The binder covers a mostly helical face of a DUF982 domain-containing protein from the Rhizobium/Agrobacterium group, along with a neighboring loop, part of a strand and the C-terminal tail. All structures and binding changes here come from a computational model, not from measurement.

Target: MTEIIRINLRTRWEDPVRVIAADERIDTIVGPGDALAFLVTRWRGLKGPSYKIARKSCQDALRGHVGTALSRAHFITACLDADILE

Starting antibody Fv: VH: EVQLQQSGTVLARPGTSVKMSCKASGYTFTSYSIHWVKQRPGQGLEWIGSIYPRSGRTNYKQKFKGKAKLTAVTSASTAYMEVNSLTNEDSAVYYCTRLGVEEQSPYWGQGTLVTVSA VL: DIQMTQTTSSLSASLGDRVTIGCRASQDIFDILNWYQQKPDGAVRLLIYYSDNLQSGVPSRFSGSGSGTHFSLTISNLEQEDIGTYFCHQRLQYSITFGSGTKLEIK

Co-folded model of the target and the binder:
Amino acid sequence: MTEIIRINLRTRWEDPVRVIAADERIDTIVGPGDALAFLVTRWRGLKGPSYKIARKSCQDALRGHVGTALSRAHFITACLDADILE
Amino acid sequence: EVQLQQSGTVLARPGTSVKMSCKASGYTFTSYSIHWVKQRPGQGLEWIGSIYPRSGRTNYKQKFKGKAKLTAVTSASTAYMEVNSLTNEDSAVYYCTRLGVEEQSPYWGQGTLVTVSA
Amino acid sequence: DIQMTQTTSSLSASLGDRVTIGCRASQDIFDILNWYQQKPDGAVRLLIYYSDNLQSGVPSRFSGSGSGTHFSLTISNLEQEDIGTYFCHQRLQYSITFGSGTKLEIK
Repeated sequence: MTEIIRINLRTRWEDPVRVIAADERIDTIVGPGDALAFLVTRWRGLKGPSYKIARKSCQDALRGHVGTALSRAHFITACLDADILE
Repeated sequence: EVQLQQSGTVLARPGTSVKMSCKASGYTFTSYSIHWVKQRPGQGLEWIGSIYPRSGRTNYKQKFKGKAKLTAVTSASTAYMEVNSLTNEDSAVYYCTRLGVEEQSPYWGQGTLVTVSA
Repeated sequence: DIQMTQTTSSLSASLGDRVTIGCRASQDIFDILNWYQQKPDGAVRLLIYYSDNLQSGVPSRFSGSGSGTHFSLTISNLEQEDIGTYFCHQRLQYSITFGSGTKLEIK
């Protein structure tokens, strides 16, 4: 029997991550789907190794390939490197 | 070429303050945080804090709040650290650095030696 | 704060040896651990990021492993230029901590 892996774009982290947007507003990122959208469309920092790891980690978390806590940690570290973590 | 050039050796008396500098070149100064790290003789590296030059936003390790003050002058591409109320425990080499995972290796300054003695 | 422990303060090894340096975190830091080398003249460079990723320009004889709370750095085929002190470092929070360092000498 083939196991069906469900992708849930509404998957959430236990604790959200607050980030500083380019216009100085505080955005609240609640899960790997929300984080991926931020990384792809609203990211203004460099796209170095920490950014690339965060993007892959959030994609993998949505697919159930890695834990959601790991995707949160990778996203936080990318934000620290870009100095946008509140 | 990215460089972080630090100010020279300081000999200071207990109870005084020292202000040291870290001049950046070869990159856009306002785009990266500058971190400061302390290393006492024969000891490891201890993070003091960071400053983001564009906004002046700072973060400090708790033990250094009120002890160290980080500032930046964007027109001079220079970050500064002032350490007050000096004691023998403040005798160390202080480094400035871009602590981040970048395509190039993180850049470290050459260090500023501070010696506190009576 | 997350504390980083390197129980071995110094190692002495011969050219060509394989050396492993350990580092432990006081709590789960996932794979977010970096390794730095400080040369005897004080110069510092990044070797490994996120536990096992080799930084550009670093020789392939350096490798890293581990996750959670237990991490190691391995140097194969030691060369004279590998003399120095090796630090682990976590970057999960703004408050950054380093291990106490492991000094490597060539005998």

H: and L: mark the binder's heavy and light chains, each numbered sequentially, and unprefixed residues belong to the target. Each mutant is built on the current lead, initially the starting Fv, and compared with it.

Is L:D31E+L:R91L predicted to be a poorer binder than the current lead?

Result: Yes, far poorer. In the lead, L:D31 hydrogen-bonds to H74, while L:R91 forms a salt bridge with D81 and hydrogen-bonds to T77 and L80. Leucine cannot supply that charge, and glutamate lengthens the acid's reach. The mutant has no reliable modelled placement, and the two effects cannot be separated.

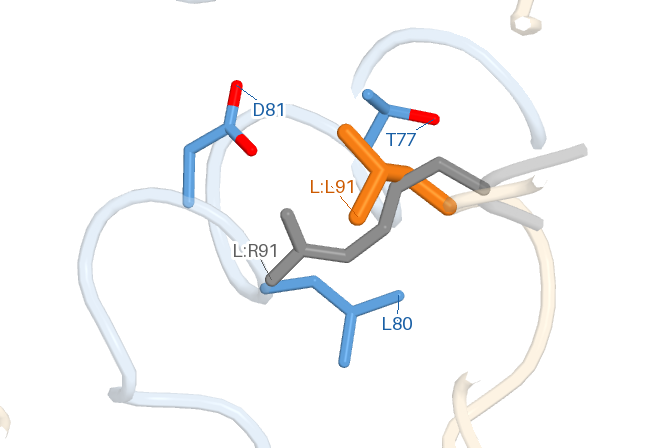
L:R91L near T77, L80 and D81, with the old side chain gray, the new one orange and target residues blue. These views use one predicted model apiece and draw its polar contacts as dashes; the discussion ignores those that don't recur across predictions.

If we make H:G100Y, do we lose predicted affinity?

Result: No, it is roughly kept. This CDR-H3 glycine only grazes D81, whereas tyrosine lies against L46, G48 and D81 and hydrogen-bonds to the G48 backbone. However, H:V101 loses its backbone hydrogen bond to D81, which may cancel the gain. The lead stays.

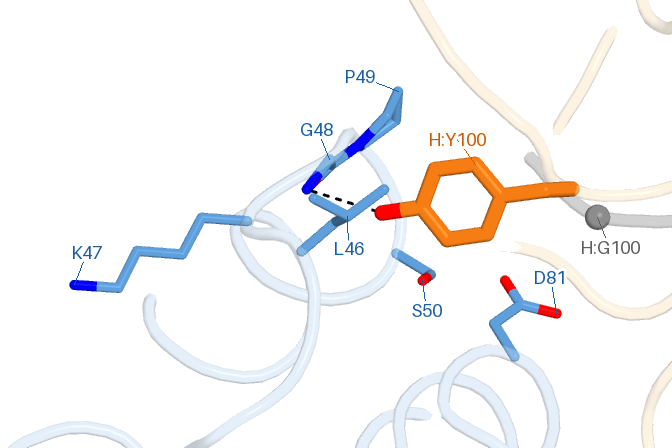
H:G100Y beside L46 through S50 and D81.

Does L:I32P weaken or strengthen modelled binding?

Result: It weakens it greatly. The CDR-L1 isoleucine rests against A73, H74 and T77 on a target helix. Proline offers less reach and constrains the backbone, so it may both remove that packing and distort the loop. The model finds no convincing complex.

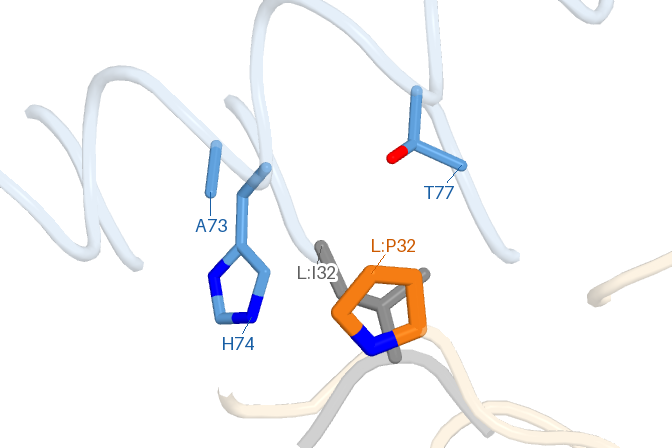
L:I32P laid onto the earlier design's pose, with A73, H74 and T77.

Would H:G100Y+L:L92V be expected to lose grip on the target?

Result: No, its predicted grip tightens, and it becomes the lead. H:Y100 meets D81, while CDR-L3 position L:92 trades contact with A73 for a light touch on I76 and T77. H:S55 gains a hydrogen bond to D83, but the H:V101 bond to D81 goes, as do the contacts of L:Y49 with P49 and L:Y50 with T77. Since H:G100Y alone is neutral, valine seems to help, by itself or with the tyrosine, though the contacts do not show how.

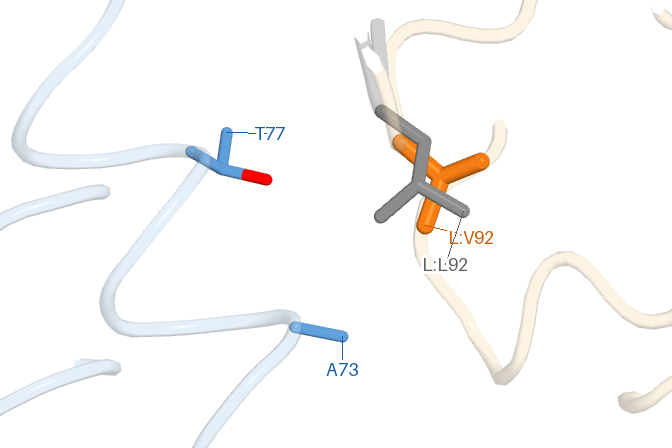
L:L92V beside A73 and T77.

Is H:E102D+L:R91H modelled to bind less or more avidly than the current lead?

Result: Less avidly. Histidine keeps the backbone hydrogen bond to T77 but, being shorter and mostly uncharged, loses the D81 salt bridge. The shorter acid at H:102 draws back from P49, and H:E103 gains a salt bridge with K52. The lost D81 pairing is a plausible cause, though this mutant alone cannot establish it.

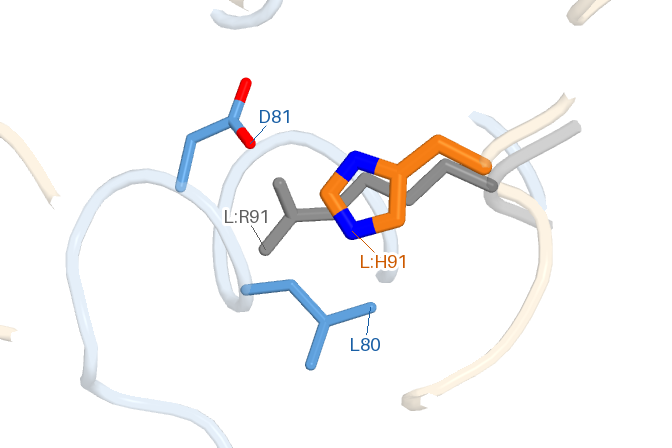
L:R91H near L80 and D81.

Is H:S31K+L:R91H a poorer binder than the current lead in the model?

Result: Yes, much poorer. L:H91 touches T77, but both the backbone hydrogen bond and the D81 salt bridge are gone. In CDR-H1, lysine scarcely reaches the hydrophobic L46, which serine contacts. L:Y49 regains P49, yet both mutated positions give up interactions, and either may contribute.

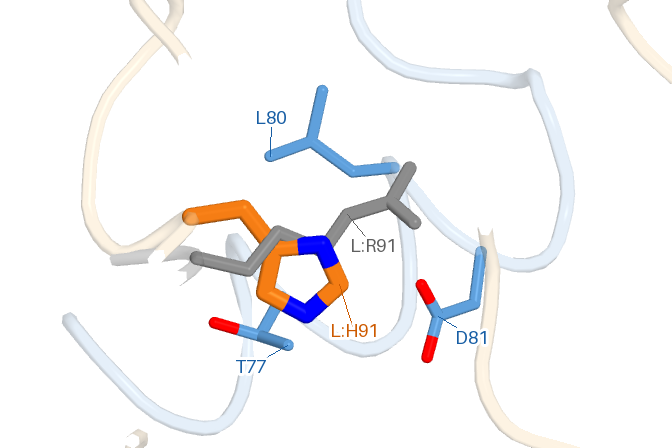
L:R91H with T77, L80 and D81.

If we make H:E102D alone, does computed affinity fall?

Result: No, it rises, and this mutant becomes the lead. Aspartate only brushes P49, where glutamate sits against it, but H:Y100 now reaches L46 and H:R57 packs against D83. The shorter side chain may let the heavy-chain loops settle better. This also points to L:R91H as the liability in the earlier H:E102D+L:R91H mutant.

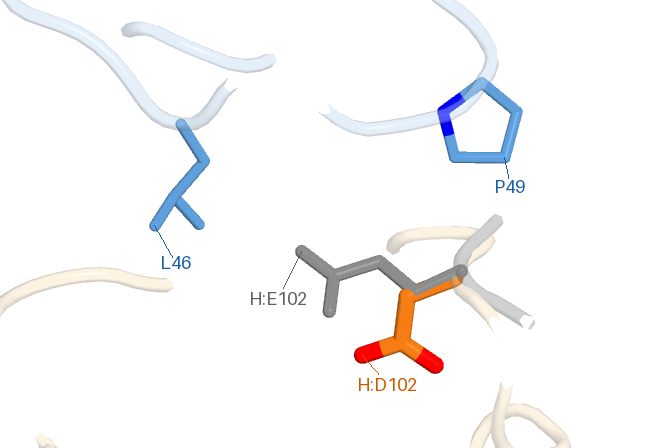
H:E102D near L46 and P49.

Does H:Y52R+L:Y49N weaken or strengthen predicted binding?

Result: It weakens it. In CDR-H2, arginine adds a salt bridge and a hydrogen bond to D83, where tyrosine simply packs. But the binder shifts, and H:R57 and H:S55 lose their salt bridge and hydrogen bond to D83, despite new bonds from H:S33 to D83 and L:Y50 to S50. The arginines may be competing for one acid. Framework position L:49 skims P49 either way, and its share is unknown.

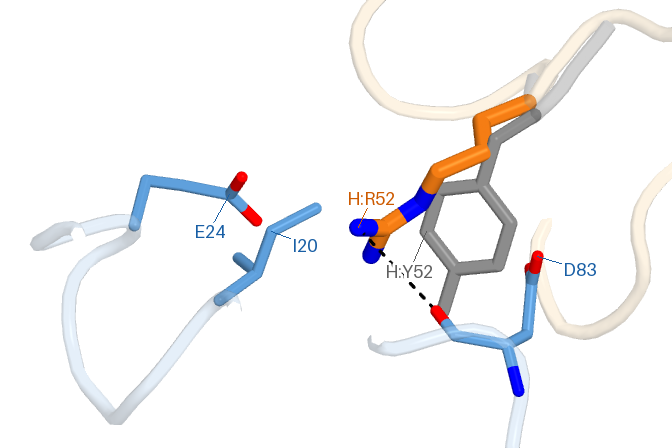
H:Y52R with I20, E24 and D83, the old binder laid onto the new pose.

Would L:Y50W loosen the binder's modelled grip?

Result: Yes, severely. The CDR-L2 tyrosine lies against S50, I53 and H74, bridging two helices. Tryptophan keeps these contacts and adds T77, so contacts alone do not explain the drop. The larger ring may fit this space poorly.

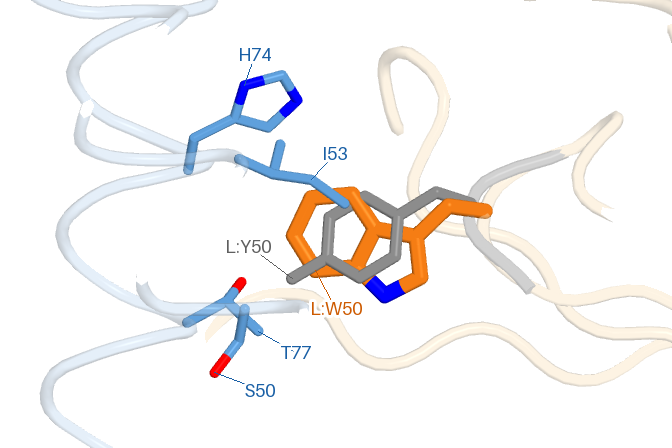
L:Y50W among S50, I53, H74 and T77.

Is H:Y100N+L:Y94N expected to bind less or more avidly than the current lead?

Result: Less avidly. H:N100 retains D81 but loses L46 and the hydrogen bond to G48. In CDR-L3, L:Y94 covers L80 and L85 and hydrogen-bonds to the L85 backbone, whereas asparagine makes no lasting contact. L:R91 also slips off L80. Small polar side chains seem ill suited to covering these leucines, though neither mutation is isolated.

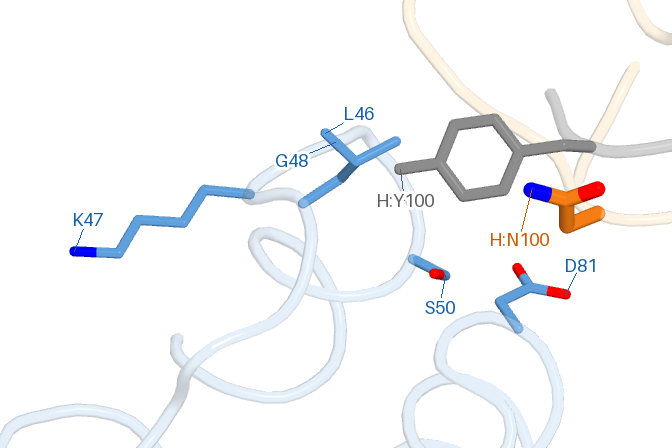
H:Y100N beside L46, K47, G48, S50 and D81.

Is L:F30V+L:Y49L computed to be a poorer binder than the current lead?

Result: Yes, by a wide margin. L:F30 spreads over A69, L70 and A73, while valine hardly reaches the last two. L:L49 gains packing with P49 and I53, and L:Y50 with T77, but heavy-chain contacts with D83 and L46 are lost. Removing the ring from a hydrophobic patch is a likely cost, although the leucine may contribute too.

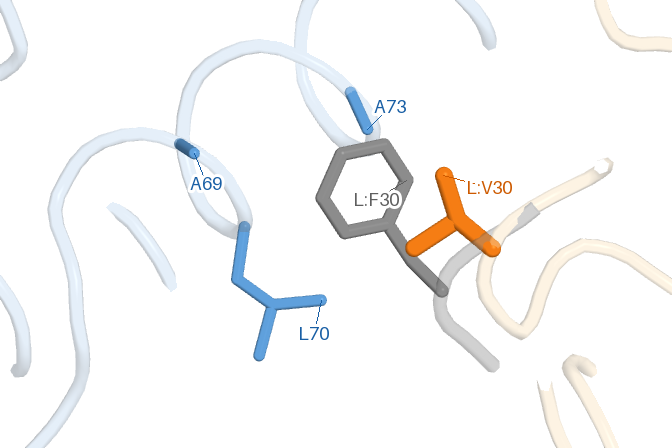
L:F30V beside A69, L70 and A73.

If we make H:Y52N+L:S95P, do we lose affinity in the model?

Result: No, we gain it, and both mutations enter the lead. Asparagine keeps the contact with D83 and adds a hydrogen bond. H:N59 also bonds to D83, and L:R91 closes against T77 and D81, while the bonds from H:S55 to D83 and L:Y94 to L85 disappear. A compact amide suits an acidic partner. L:95 has no stable target contact before or after, but proline may shape CDR-L3, so the credit stays with the pair.

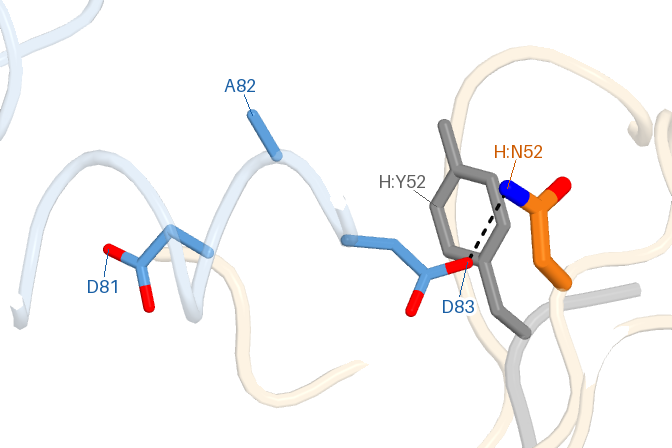
H:Y52N near D81, A82 and D83.

Does L:D31W weaken or strengthen computed binding?

Result: It weakens it sharply. The small acid that hydrogen-bonds to H74 gives way to a bulky ring, and no dependable binding arrangement emerges. The lost bond, crowding or both may be responsible.

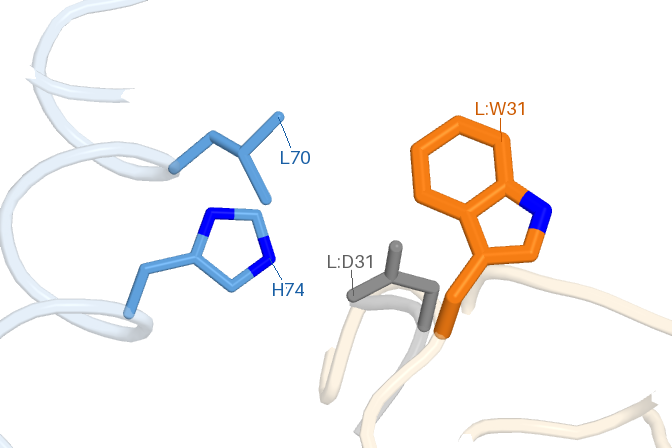
L:D31W near L70 and H74.

Would H:R57Y+L:F30I be predicted to lose grip on the target?

Result: Yes, its grip loosens drastically. H:R57 lies along I20 and holds D83 through a salt bridge and a bond to its backbone. Tyrosine lacks that charge, and isoleucine removes the ring over A69, L70 and A73. The model cannot place this mutant with confidence, and the blame cannot be divided.

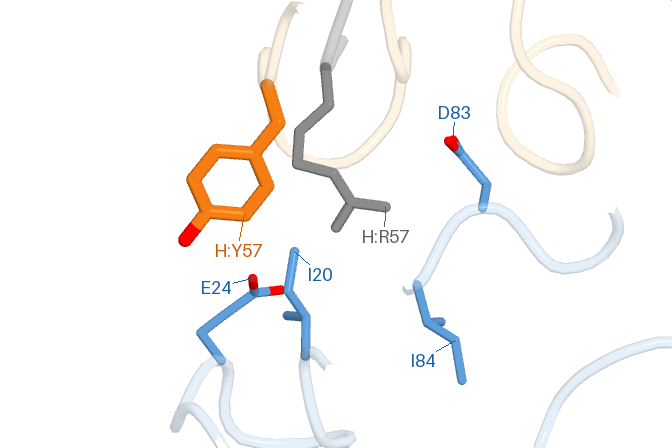
H:R57Y with I20, E24, D83 and I84.

Is H:N52Y+H:Y100G predicted to bind less or more avidly than the current lead?

Result: Less avidly. Both positions revert to their starting residues. The hydrogen bonds from H:52 and H:N59 to D83 vanish, and glycine gives up L46 and G48 and only grazes D81. H:V101 recovers P49, apparently too little to compensate. The asparagine and tyrosine are thus supported as a pair.

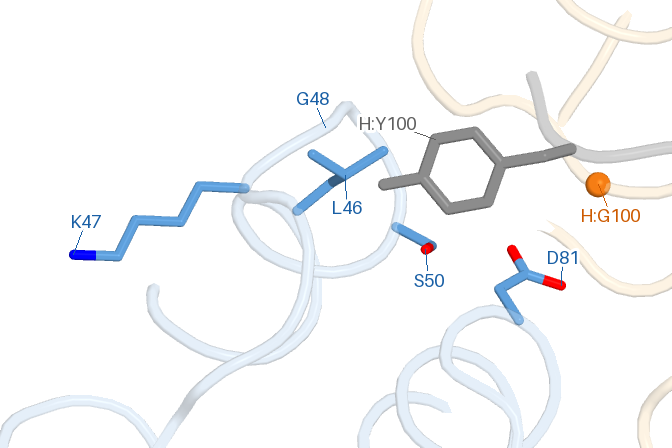
H:Y100G beside L46, K47, G48, S50 and D81.

Is H:N52I expected to be a poorer binder than the current lead?

Result: Yes, far poorer. Isoleucine still touches D83 but cannot hydrogen-bond through its side chain. H:R57 loses its D83 salt bridge and H:N59 its hydrogen bond, with H:S33 bonding to D83 instead. Tyrosine here also makes no such bond yet allows the salt bridge, so the branched, nonpolar shape probably disturbs its neighbors.

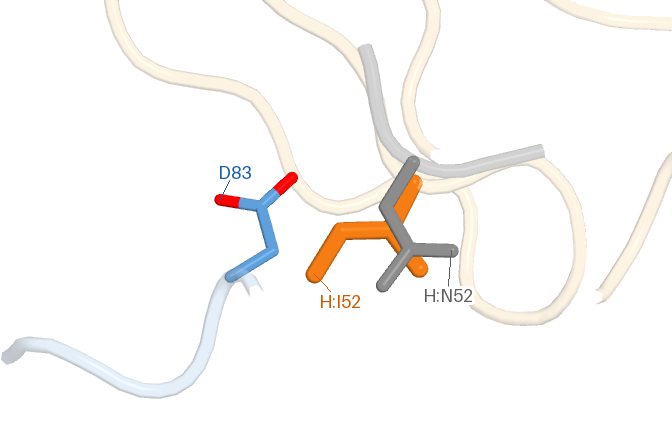
H:N52I beside D83.

The best design overall carries H:Y52N+H:G100Y+H:E102D+L:L92V+L:S95P. It is predicted to bind far better than the starting Fv, with a confidently modelled interface.

Final design: VH: EVQLQQSGTVLARPGTSVKMSCKASGYTFTSYSIHWVKQRPGQGLEWIGSINPRSGRTNYKQKFKGKAKLTAVTSASTAYMEVNSLTNEDSAVYYCTRLYVDEQSPYWGQGTLVTVSA VL: DIQMTQTTSSLSASLGDRVTIGCRASQDIFDILNWYQQKPDGAVRLLIYYSDNLQSGVPSRFSGSGSGTHFSLTISNLEQEDIGTYFCHQRVQYPITFGSGTKLEIK

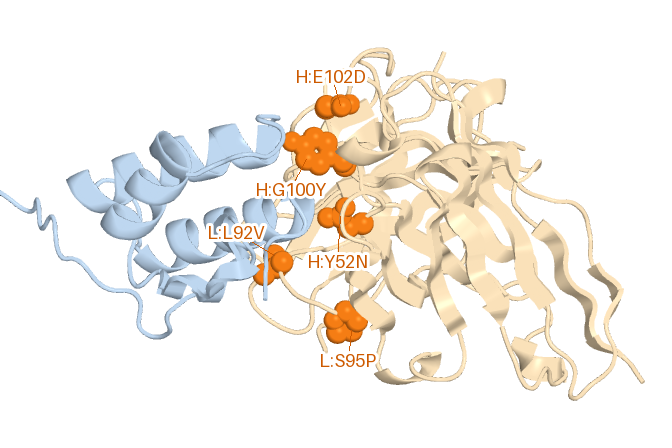
The final complex, with the target pale blue, the binder pale orange and side chains that differ from the start as orange spheres.

The predictions favor a binder that meets the target's acids with arginines, L:R91 at D81 and H:R57 at D83, with the compact amides of H:N52 and H:N59 also bonding to D83. Along the helices they favor a small acid at L:31 for H74, isoleucine at L:32 against A73, H74 and T77, and tyrosine at L:50 over S50 and I53. Aromatic rings cover the hydrophobic patches: L:F30 at A69, L70 and A73, L:Y94 at L80 and L85, and H:Y100 at L46, though support for these comes from paired mutations. The shorter H:D102 is preferred, and L:V92 and L:P95 are favored in the combinations tried.

The clearest things to avoid are tryptophan at L:31 or L:50, proline at L:32, isoleucine at H:52 and histidine in place of L:R91. A second arginine beside D83 also looks unpromising. Added contacts do not by themselves improve predicted binding, and keeping the salt bridges to D81 and D83 appears to matter more.